The target was the CUB domain of human cubilin.

Target sequence: GNDNIVGTHGKVASPFWPENYPHNSNYQWTVNVNASHVVHGRILEMDIEEIQNCYYDKLRIYDGPSIHARLIGAYCGTQTESFSSTGNSLTFHFYSDSSISGKGFLLEWFAV

Starting antibody Fv, with heavy and light chains each numbered sequentially: VH: QVQLVQSGAEVKKPGSSVKVSCKASGYTDFLANVHWVRQAPGQGLEWIGWIFTHEKVSEYNEKFKGKATITADESTNTAYMELSSLRSEDTAVYYCARKEEFHENRYWGQGTLVTVSS VL: DIQMTQSPSTLSASVGDRVTITCRSSQSHKLSRLKDRLEWYQQKPGKAPKLLIYKSSNLLSGVPARFSGSGSGTEFTLTISSLQPDDFATYYCFQDLPPNFTFGQGTKVEVK

This is the structural model for those sequences.
């Protein structure tokens, strides 16, 4: 699914959080804030199946309004990271192909 | 429909290099991985390595580290595999196999025969 | 390293026969959390391999229902319930597991 989120602060989580995320996940969230602001976010919790180079499951974060924007990074395992957009939007893409899953992720974001 | 078209057959001398291309056309999703596999005459299939074409992250069979280089160009939906320091035992058909993240199928190219002889 | 051993190497069969091919992974490397990451391929002379079964037991759309797969961990089976003329080919198992992706040596199914 694709969600467009507007506001000044909030949270984004994997499907079924805090229960395990589903196999074959494909979810996108785009956070949009006022044009005069940027989006700052951080991963509060992550428990995504970790295999070498996040081969199966991952959260991708993009600097902009879609997955065609500049890739900030791809994350799995138990990482906690902070990140910021250069414009007024960030996009998150969660992909899962694993037979074994975890809780997923919980992140928060703020207009700054 | 997705099709993978590989570059044509090559005849090479020992010690030279070859670069095989694999172009995806038709409906394609840019979030994909590409594996490279070879098959020597009369032999089974042997895995060489793979690449995530979006992240540009690759991994190799240990046997091919330092010999194979796998790259990708998202703008043309093309993956490449280069082999260096070719020997006669590198004579094989080389295949690319592409899986897009939202599909279960793995699509295969038609194969590229590389013949290494003096 | 994971090694995949198929049996039998060659199988002579008639149209209508039940055909069973076994693939065993080596005991030197165990990735217990990814027990079902095995694929089955069909290859005919001069052609690229064709995917039949993914994640050990899932039949790819468009593949005839007479094909089935089973197993997990170290033992996997491909079954053709009633062999048809189009099924004479070489079959490979492939373990889709980072960091070492591994093919079995192949099983040729030929006319009796």
């Amino acid at each position: 699914g694709n969600d467009n989120i507007v506001g000044t602060h909030g949270k984004v989580a994997s499907p079924f959080w805090p229960e395990n995320y589903p196999h074959n996940s494909n979810y996108q969230w785009t956070v949009n804030v006022n044009a005069s602001h940027v989006v700052h976010g951080r991963i509060l919790e992550m428990d995504i199946e970790e295999i070498q180079n996040c081969y199966y499951d991952k959260l991708r974060i993009y600097d902009g309004p879609s997955i065609h924007a500049r890739l900030i990074g791809a994350y799995c395992g138990t990482q906690t990271e902070s990140f910021s957009s250069t414009g007024n939007s960030l996009t998150f893409h969660f992909y899962s192909d694993s037979s074994i899953s975890g809780k997923g992720f919980l992140l928060e974001w703020f207009a700054v | 429909q997705v099709q993978l078209v590989q570059s044509g057959a090559e005849v090479k001398k020992p010690g030279s290099s070859v670069k095989v291309s694999c172009k995806a056309s038709g409906y394609t999703d840019f979030l994909a991985n590409v594996h490279w596999v070879r098959q020597a005459p009369g032999q089974g299939l042997e895995w060489i390595g793979w690449i995530f074409t979006h992240e540009k992250v690759s991994e190799y069979n240990e046997k091919f580290k330092g010999k194979a280089t796998i790259t990708a160009d998202e703008s043309t939906n093309t993956a490449y595999m280069e082999l260096s320091s070719l020997r006669s035992e590198d004579t094989a058909v080389y295949y690319c196999a592409r899986k897009e993240e939202f599909h279960e199928n793995r699509y295969w190219g038609q194969g590229t025969l590389v013949t290494v002889s003096s | 390293d994971i090694q995949m051993t198929q049996s039998p190497s060659t199988l002579s069969a008639s149209v209508g026969d039940r055909v069973t091919i076994t693939c065993r992974s080596s005991q030197s490397h165990k990735l217990s959390r990814l027990k079902d990451r095995l694929e089955w391929y069909q290859q005919k002379p001069g052609k690229a391999p064709k995917l039949l079964i993914y994640k050990s037991s899932n039949l790819l759309s468009g593949v005839p229902a007479r094909f089935s797969g089973s197993g997990s961990g170290t033992e996997f089976t491909l079954t053709i319930s009633s062999l048809q003329p189009d099924d004479f080919a070489t079959y490979y198992c492939f373990q889709d597991l980072p960091p070492n992706f591994t093919f079995g040596q192949g099983t040729k199914v030929e006319v009796k």

All structures and binding effects described here were predicted by computation, and none was measured.

## Variant 1: heavy H54->Y

Heavy H54->Y, in CDR-H2, gave a much lower predicted affinity than the starting design, which remained the parent. The histidine had lain against target Y62 and formed a hydrogen bond with it. The variant could not be placed reliably on the target, so its contacts are unknown. Tyrosine is longer and carries its polar group farther out, and it may not have fitted the space beside Y62.

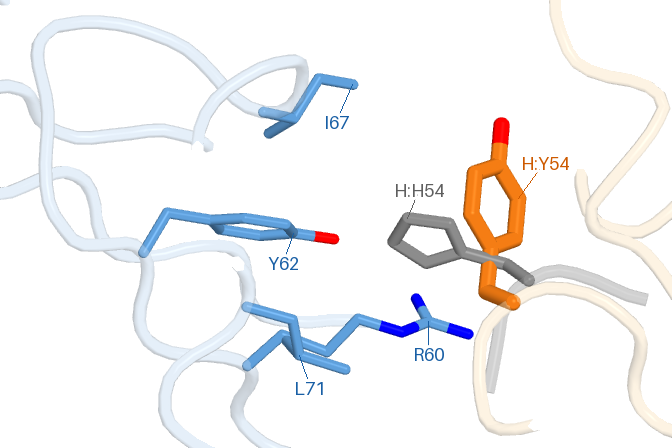
Heavy H54->Y is laid onto the parent's pose near target R60, Y62, I67 and L71, with the old side chain in gray, the new one in orange and target residues in blue. The close-ups each come from a single predicted structure, whose polar contacts are dashed; a bond that most other predictions lack is treated as absent in the text.

## Variant 2: light L97->I

Predicted affinity was higher with light L97->I, in CDR-L3, and this variant became the parent. Leucine and isoleucine both made only marginal contact with target Y56, so the contacts did not explain the gain. Isoleucine branches closer to the backbone and may have steadied the loop, where the neighboring light D96 and P98 engaged target Y55 and Y56.

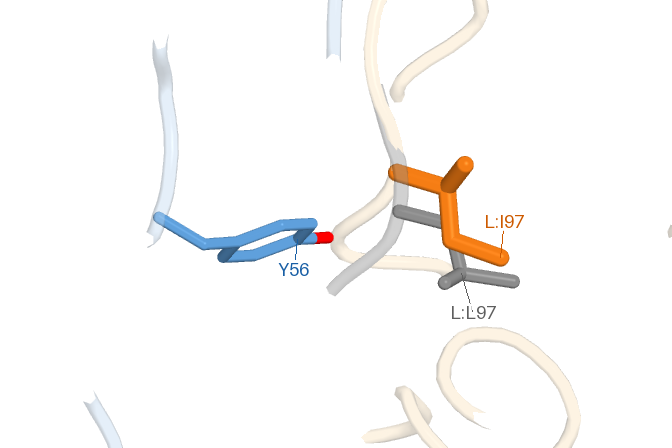
Light L97->I is shown beside target Y56.

## Variant 3: heavy E101->Q

The CDR-H3 mutation heavy E101->Q lowered predicted affinity sharply and was discarded. In the parent, the glutamate formed salt bridges with target K58 and R60 and rested against target Y95. No dependable model of the complex was obtained with glutamine. Because glutamine is nearly the same size but neutral, the loss probably reflected a need for negative charge opposite these basic residues.

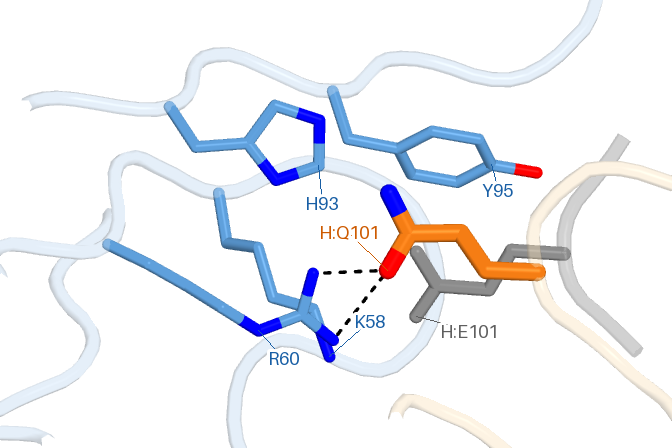
Heavy E101->Q is shown with target K58, R60, H93 and Y95.

## Variant 4: light S32->R

Light S32->R, in CDR-L1, raised predicted affinity and was carried forward. The serine had only grazed target I100, and the arginine made no persistent contact with the target in this model.

The changes appeared elsewhere. Light R33 gained a hydrogen bond to target S99, light K55 settled against target S98, and heavy E55 formed a salt bridge with target K58, while light L34 lost contact with target I51 and Y56. The benefit may therefore have been indirect, arising from a repositioned loop or from added positive charge near the acidic target residues E49 and D97.

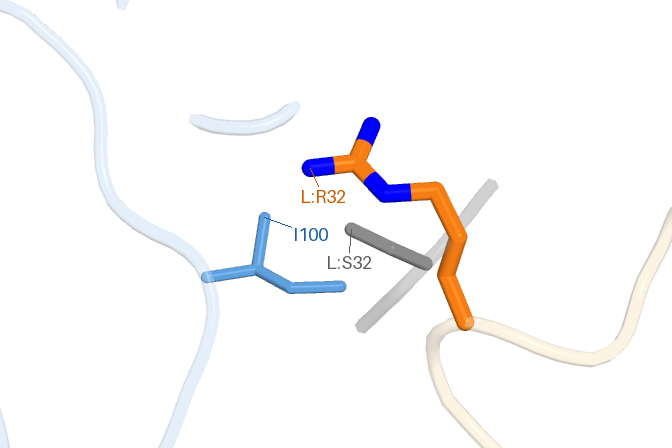
Light S32->R is shown near target I100.

## Variant 5: heavy L31->F

With heavy L31->F, in CDR-H1, predicted affinity was higher, and the variant replaced the parent. Leucine had contacted only target R60, whereas phenylalanine kept that contact and also reached target I67 and H93. The broad aromatic ring probably covered this patch more fully. Heavy F52 also gained contact with target K58, although the heavy E55 salt bridge to K58 and the packing of light K55 against target S98 were lost.

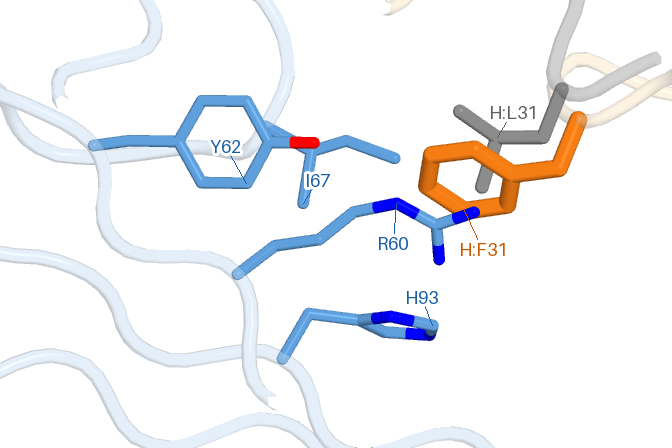
Heavy L31->F is shown among target R60, Y62, I67 and H93.

## Variant 6: heavy E59->D and light R37->S

Combining heavy E59->D in CDR-H2 with light R37->S in CDR-L1 produced a higher predicted affinity, and both mutations were kept. Heavy E59 had hydrogen-bonded to target Q52 and N53 and leaned against Q52, whereas the shorter aspartate retained only the bond to Q52. Light R37 had contacted target Y56 and formed a salt bridge with target D97, but serine merely brushed Y56.

Elsewhere, light K30 came to rest against target I51, and light K55 regained its packing with target S98. Since both mutated positions lost contacts, their direct interactions did not account for the improvement. Shorter side chains may have let the surrounding loops settle, but neither mutation was tested alone, so neither could be credited.

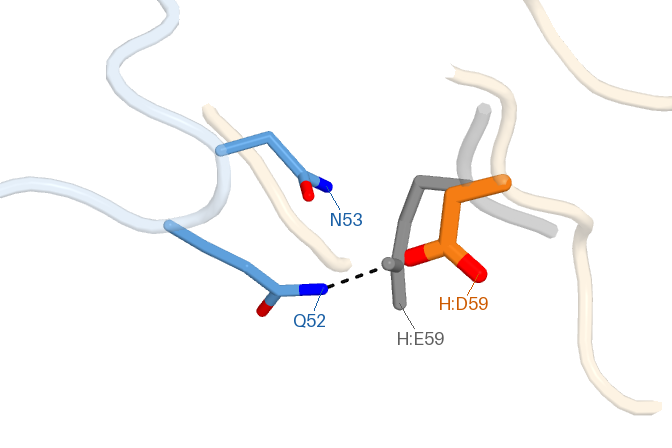
Heavy E59->D is shown with target Q52 and N53.

## Variant 7: light D96->N

Predicted affinity was much lower after light D96->N, in CDR-L3, and the parent was retained. The aspartate had both hydrogen-bonded to target Y55 and lain against it. Asparagine did neither, keeping only the bond from its own backbone to target Y56, and heavy N33 also lost its hydrogen bond to Y55. A carboxylate is a stronger hydrogen-bond acceptor than an amide, so the aspartate may have held Y55 in position for residues of both chains.

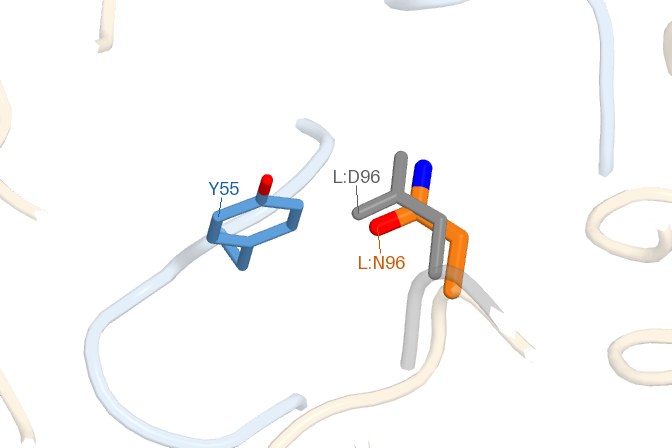
Light D96->N is shown next to target Y55.

## Variant 8: heavy F102->E

Heavy F102->E, in CDR-H3, left predicted affinity essentially unchanged and was not adopted. The phenylalanine ring had rested against target N26 and Y95. Glutamate replaced those contacts with a hydrogen bond to N26, and light K55 lost its packing with target S98. The new polar interaction may have offset the lost ring contacts, suggesting that this position did not require an aromatic residue.

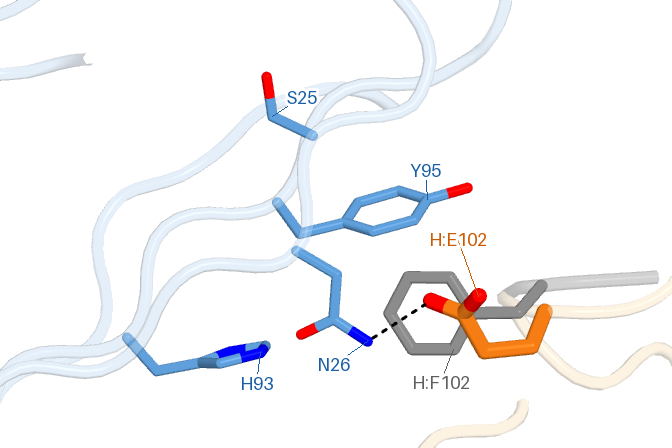
Heavy F102->E is shown with target S25, N26, H93 and Y95.

## Variant 9: heavy N33->T and light K55->R

Heavy N33->T in CDR-H1, together with light K55->R in CDR-L2, made no clear difference to predicted affinity, so the parent stood. Threonine lost the hydrogen bond that heavy N33 had made to target Y55 and was left in only slight contact. Light K55 had lain against target S98 and bonded to both its side chain and its backbone, while arginine kept just the side-chain bond. The lost interactions seemed dispensable in this combination, although opposing effects of the two mutations could not be excluded.

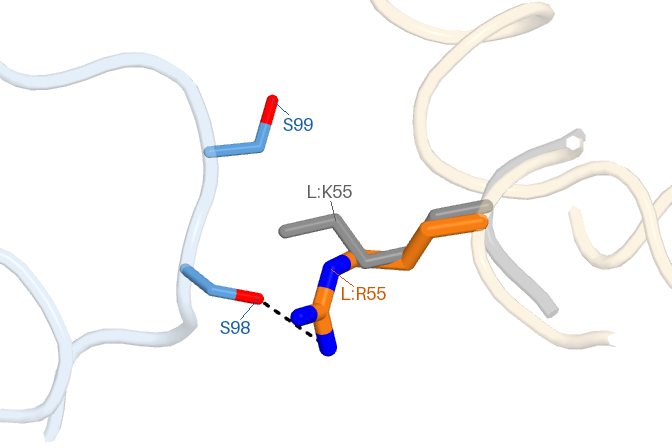
Light K55->R is shown beside target S98 and S99.

## Variant 10: heavy E101->Y

A large drop in predicted affinity followed heavy E101->Y, which was rejected. Tyrosine preserved the backbone hydrogen bond to target Y95 and the packing against it, but exchanged the salt bridges with target K58 and R60 for a hydrogen bond to R60. Heavy E55 picked up a salt bridge with K58, and light D96 lost its packing with target Y55. As with glutamine, a neutral polar group appeared to be a poor substitute for the carboxylate.

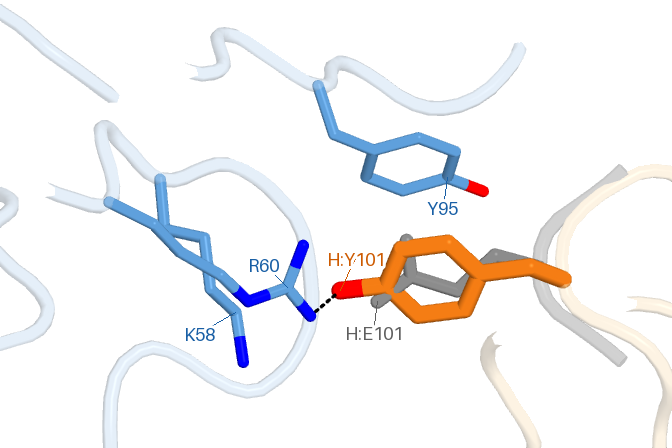
Heavy E101->Y is shown with target K58, R60 and Y95.

## Variant 11: light P99->W

Predicted affinity stayed about the same with light P99->W, in CDR-L3, and the mutation was not kept. Proline had sat against target Q52, which the much larger tryptophan only skimmed. Meanwhile, light K55 gave up its side-chain bond and packing with target S98 and formed a salt bridge with target D97. The position apparently had room for a bulky ring but offered it little useful surface.

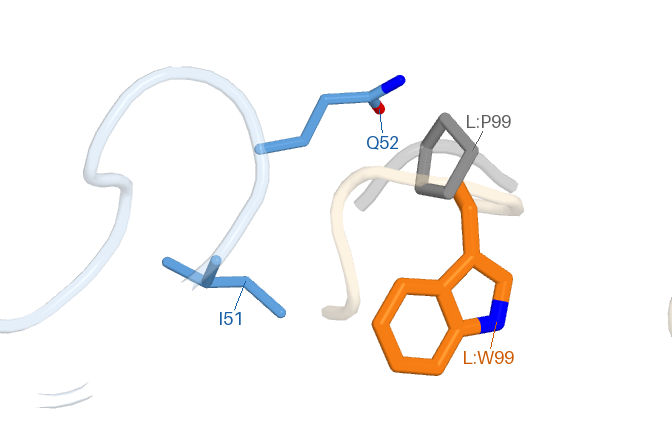
Light P99->W is shown near target I51 and Q52.

## Variant 12: heavy V57->Q

Heavy V57->Q, in CDR-H2, had little effect on predicted affinity, and the parent was unchanged. Valine had made close contact with target N53. Glutamine touched it only lightly and formed no hydrogen bond, despite the amide groups on both residues. The valine contact therefore seemed to contribute little.

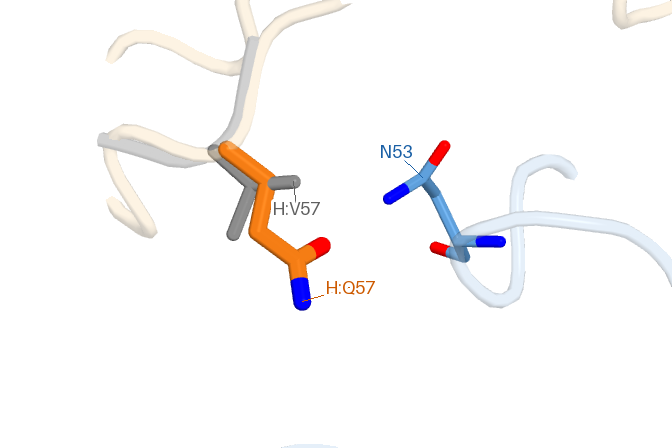
Heavy V57->Q is shown beside target N53.

## Variant 13: heavy N33->Y

The variant carrying heavy N33->Y had a far lower predicted affinity and was set aside. In place of the asparagine's hydrogen bond to the target Y55 side chain, tyrosine bonded to the Y55 backbone, lay against that residue and formed a hydrogen bond with target K58. However, heavy F52 lost its contact with Y55.

Loss of the original bond was an unlikely sole cause, because the threonine in variant 9 had also lost it without an evident penalty. More probably, the large ring crowded the pocket around Y55, at a cost that its new contacts did not repay.

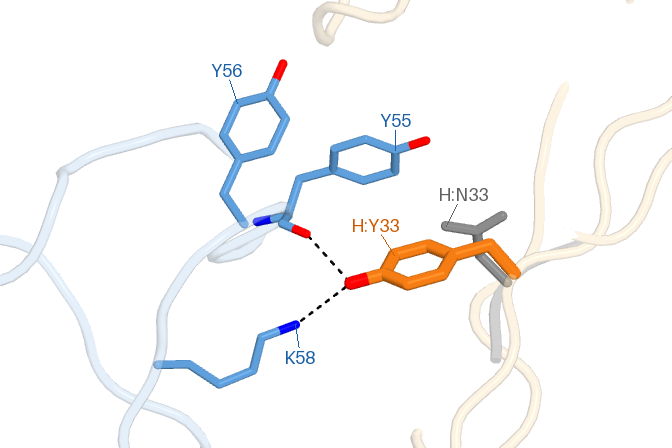
Heavy N33->Y is shown with target Y55, Y56 and K58.

## Variant 14: heavy E101->L

Heavy E101->L made predicted affinity much lower and was not retained. Leucine maintained the backbone bond and packing with target Y95 but could not form the salt bridges to target K58 and R60. Heavy E55 again paired with K58 without rescuing the variant. Amide, aromatic and aliphatic replacements had now all caused large losses, pointing to the negative charge as the feature that mattered.

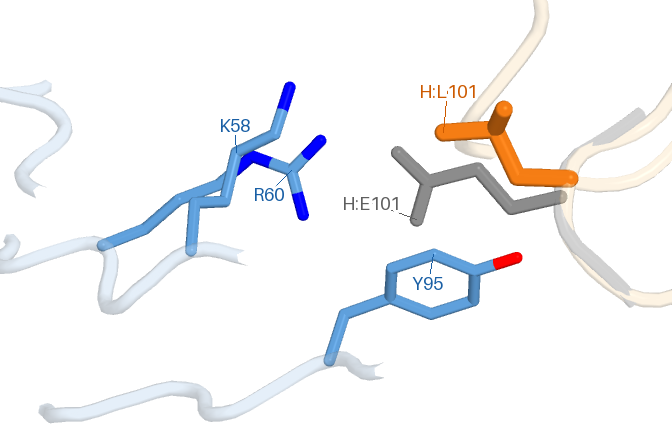
Heavy E101->L is shown with target K58, R60 and Y95.

## Variant 15: heavy V57->T

No appreciable change in predicted affinity came from heavy V57->T, and the parent kept its valine. Threonine has a similar shape, with a hydroxyl in place of one methyl group, but its contact with target N53 was weaker than the valine's. Together with the glutamine result, this suggested a tolerant position where added polarity brought no benefit.

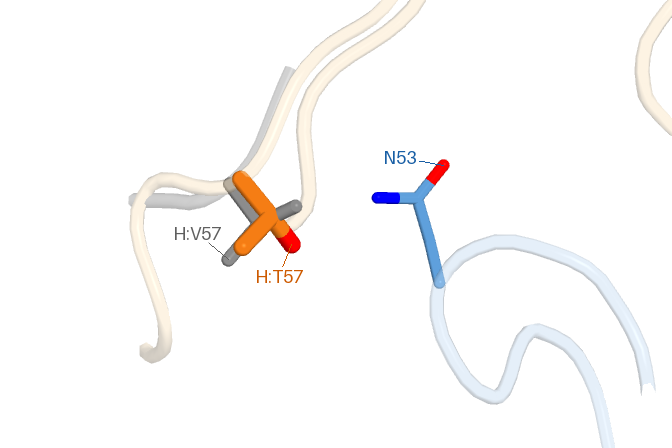
Heavy V57->T is shown next to target N53.

## Variant 16: heavy F31->I and light P98->L

When heavy F31->I in CDR-H1 was paired with light P98->L in CDR-L3, predicted affinity fell steeply, and both were discarded. Isoleucine contacted target R60 but no longer reached I67 or H93, much like the original leucine. Light L98 kept the proline's contacts with target I51 and Y55, but traded packing against Y56 for a hydrogen bond from its own backbone.

Heavy N33 and H35 both lost their hydrogen bonds to target Y55, and light K30 lost contact with target I51. Removing the aromatic ring and loosening the proline-constrained loop could each have contributed, and their effects could not be separated.

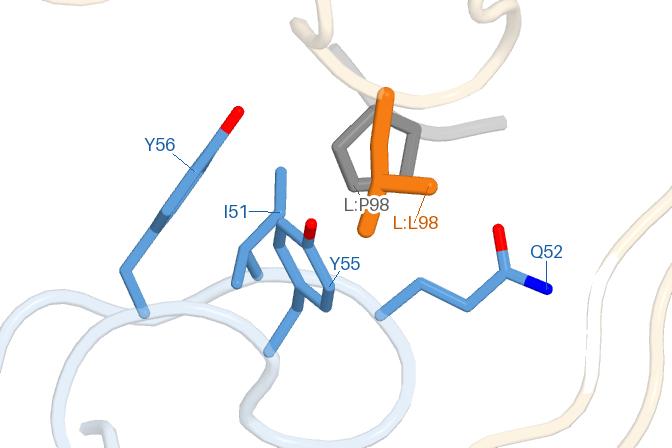
Light P98->L is shown among target I51, Q52, Y55 and Y56.

## Variant 17: light D96->Y and light P99->I

The CDR-L3 pair light D96->Y and P99->I gave a much lower predicted affinity and was not carried forward. Light Y96 kept the packing with target Y55 and the backbone bond to target Y56, but lost the hydrogen bond to Y55. Light I99 made only glancing contact with target Q52, where proline had fitted closely.

CDR-L1 also rearranged. Light R32 took over the target E49 and Y56 contacts from light R33 and formed a salt bridge with target D97, while light K30 left target I51. Given the earlier sensitivity to light D96->N and tolerance of light P99->W, losing the aspartate was the likelier cause, though this variant did not isolate it.

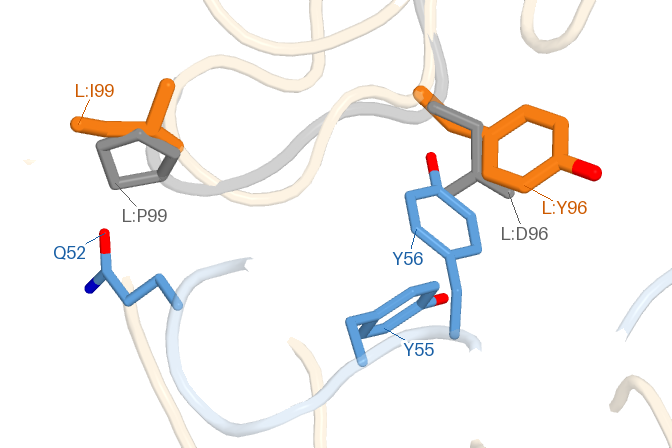
Light D96->Y and P99->I are shown with target Q52, Y55 and Y56.

## Final design

The best design was variant 6, which carried heavy L31->F and E59->D and light S32->R, R37->S and L97->I. Its predicted affinity was much higher than that of the starting design, and its interface was modelled with confidence.

Final sequence: VH: QVQLVQSGAEVKKPGSSVKVSCKASGYTDFFANVHWVRQAPGQGLEWIGWIFTHEKVSDYNEKFKGKATITADESTNTAYMELSSLRSEDTAVYYCARKEEFHENRYWGQGTLVTVSS VL: DIQMTQSPSTLSASVGDRVTITCRSSQSHKLRRLKDSLEWYQQKPGKAPKLLIYKSSNLLSGVPARFSGSGSGTEFTLTISSLQPDDFATYYCFQDIPPNFTFGQGTKVEVK

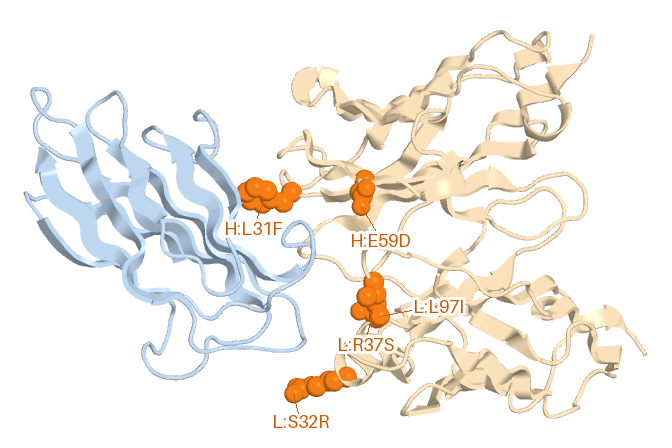
The whole final complex is shown with the target in pale blue, the binder in pale orange and the side chains that differ from the start as orange spheres.

## What the predictions favored

The predictions favored an acidic residue at heavy 101, facing target K58 and R60, and a closely fitted pocket around target Y55. In that pocket, light D96 and heavy N33 and H35 supplied hydrogen bonds, while heavy W50 and F52 and light P98 and F101 supplied packing. Aspartate was preferred at light 96, and heavy 33 appeared to need a small side chain.

Phenylalanine was favored at heavy 31, spanning target R60, I67 and H93, and histidine was preferred to tyrosine at heavy 54, beside target Y62. On the light chain, arginine at 32 and isoleucine at 97 helped for reasons that direct contacts did not reveal, and light R33 paired with target E49 and D97 in the final model. The shorter heavy D59 and light S37 were supported only as a pair. Heavy 57 and 102 and light 99 tolerated single substitutions without gain.

The changes to avoid, by these predictions, were removing the charge at heavy 101 or light 96, placing a bulky ring at heavy 33 or 54, and replacing heavy F31 and light P98 together with aliphatic residues.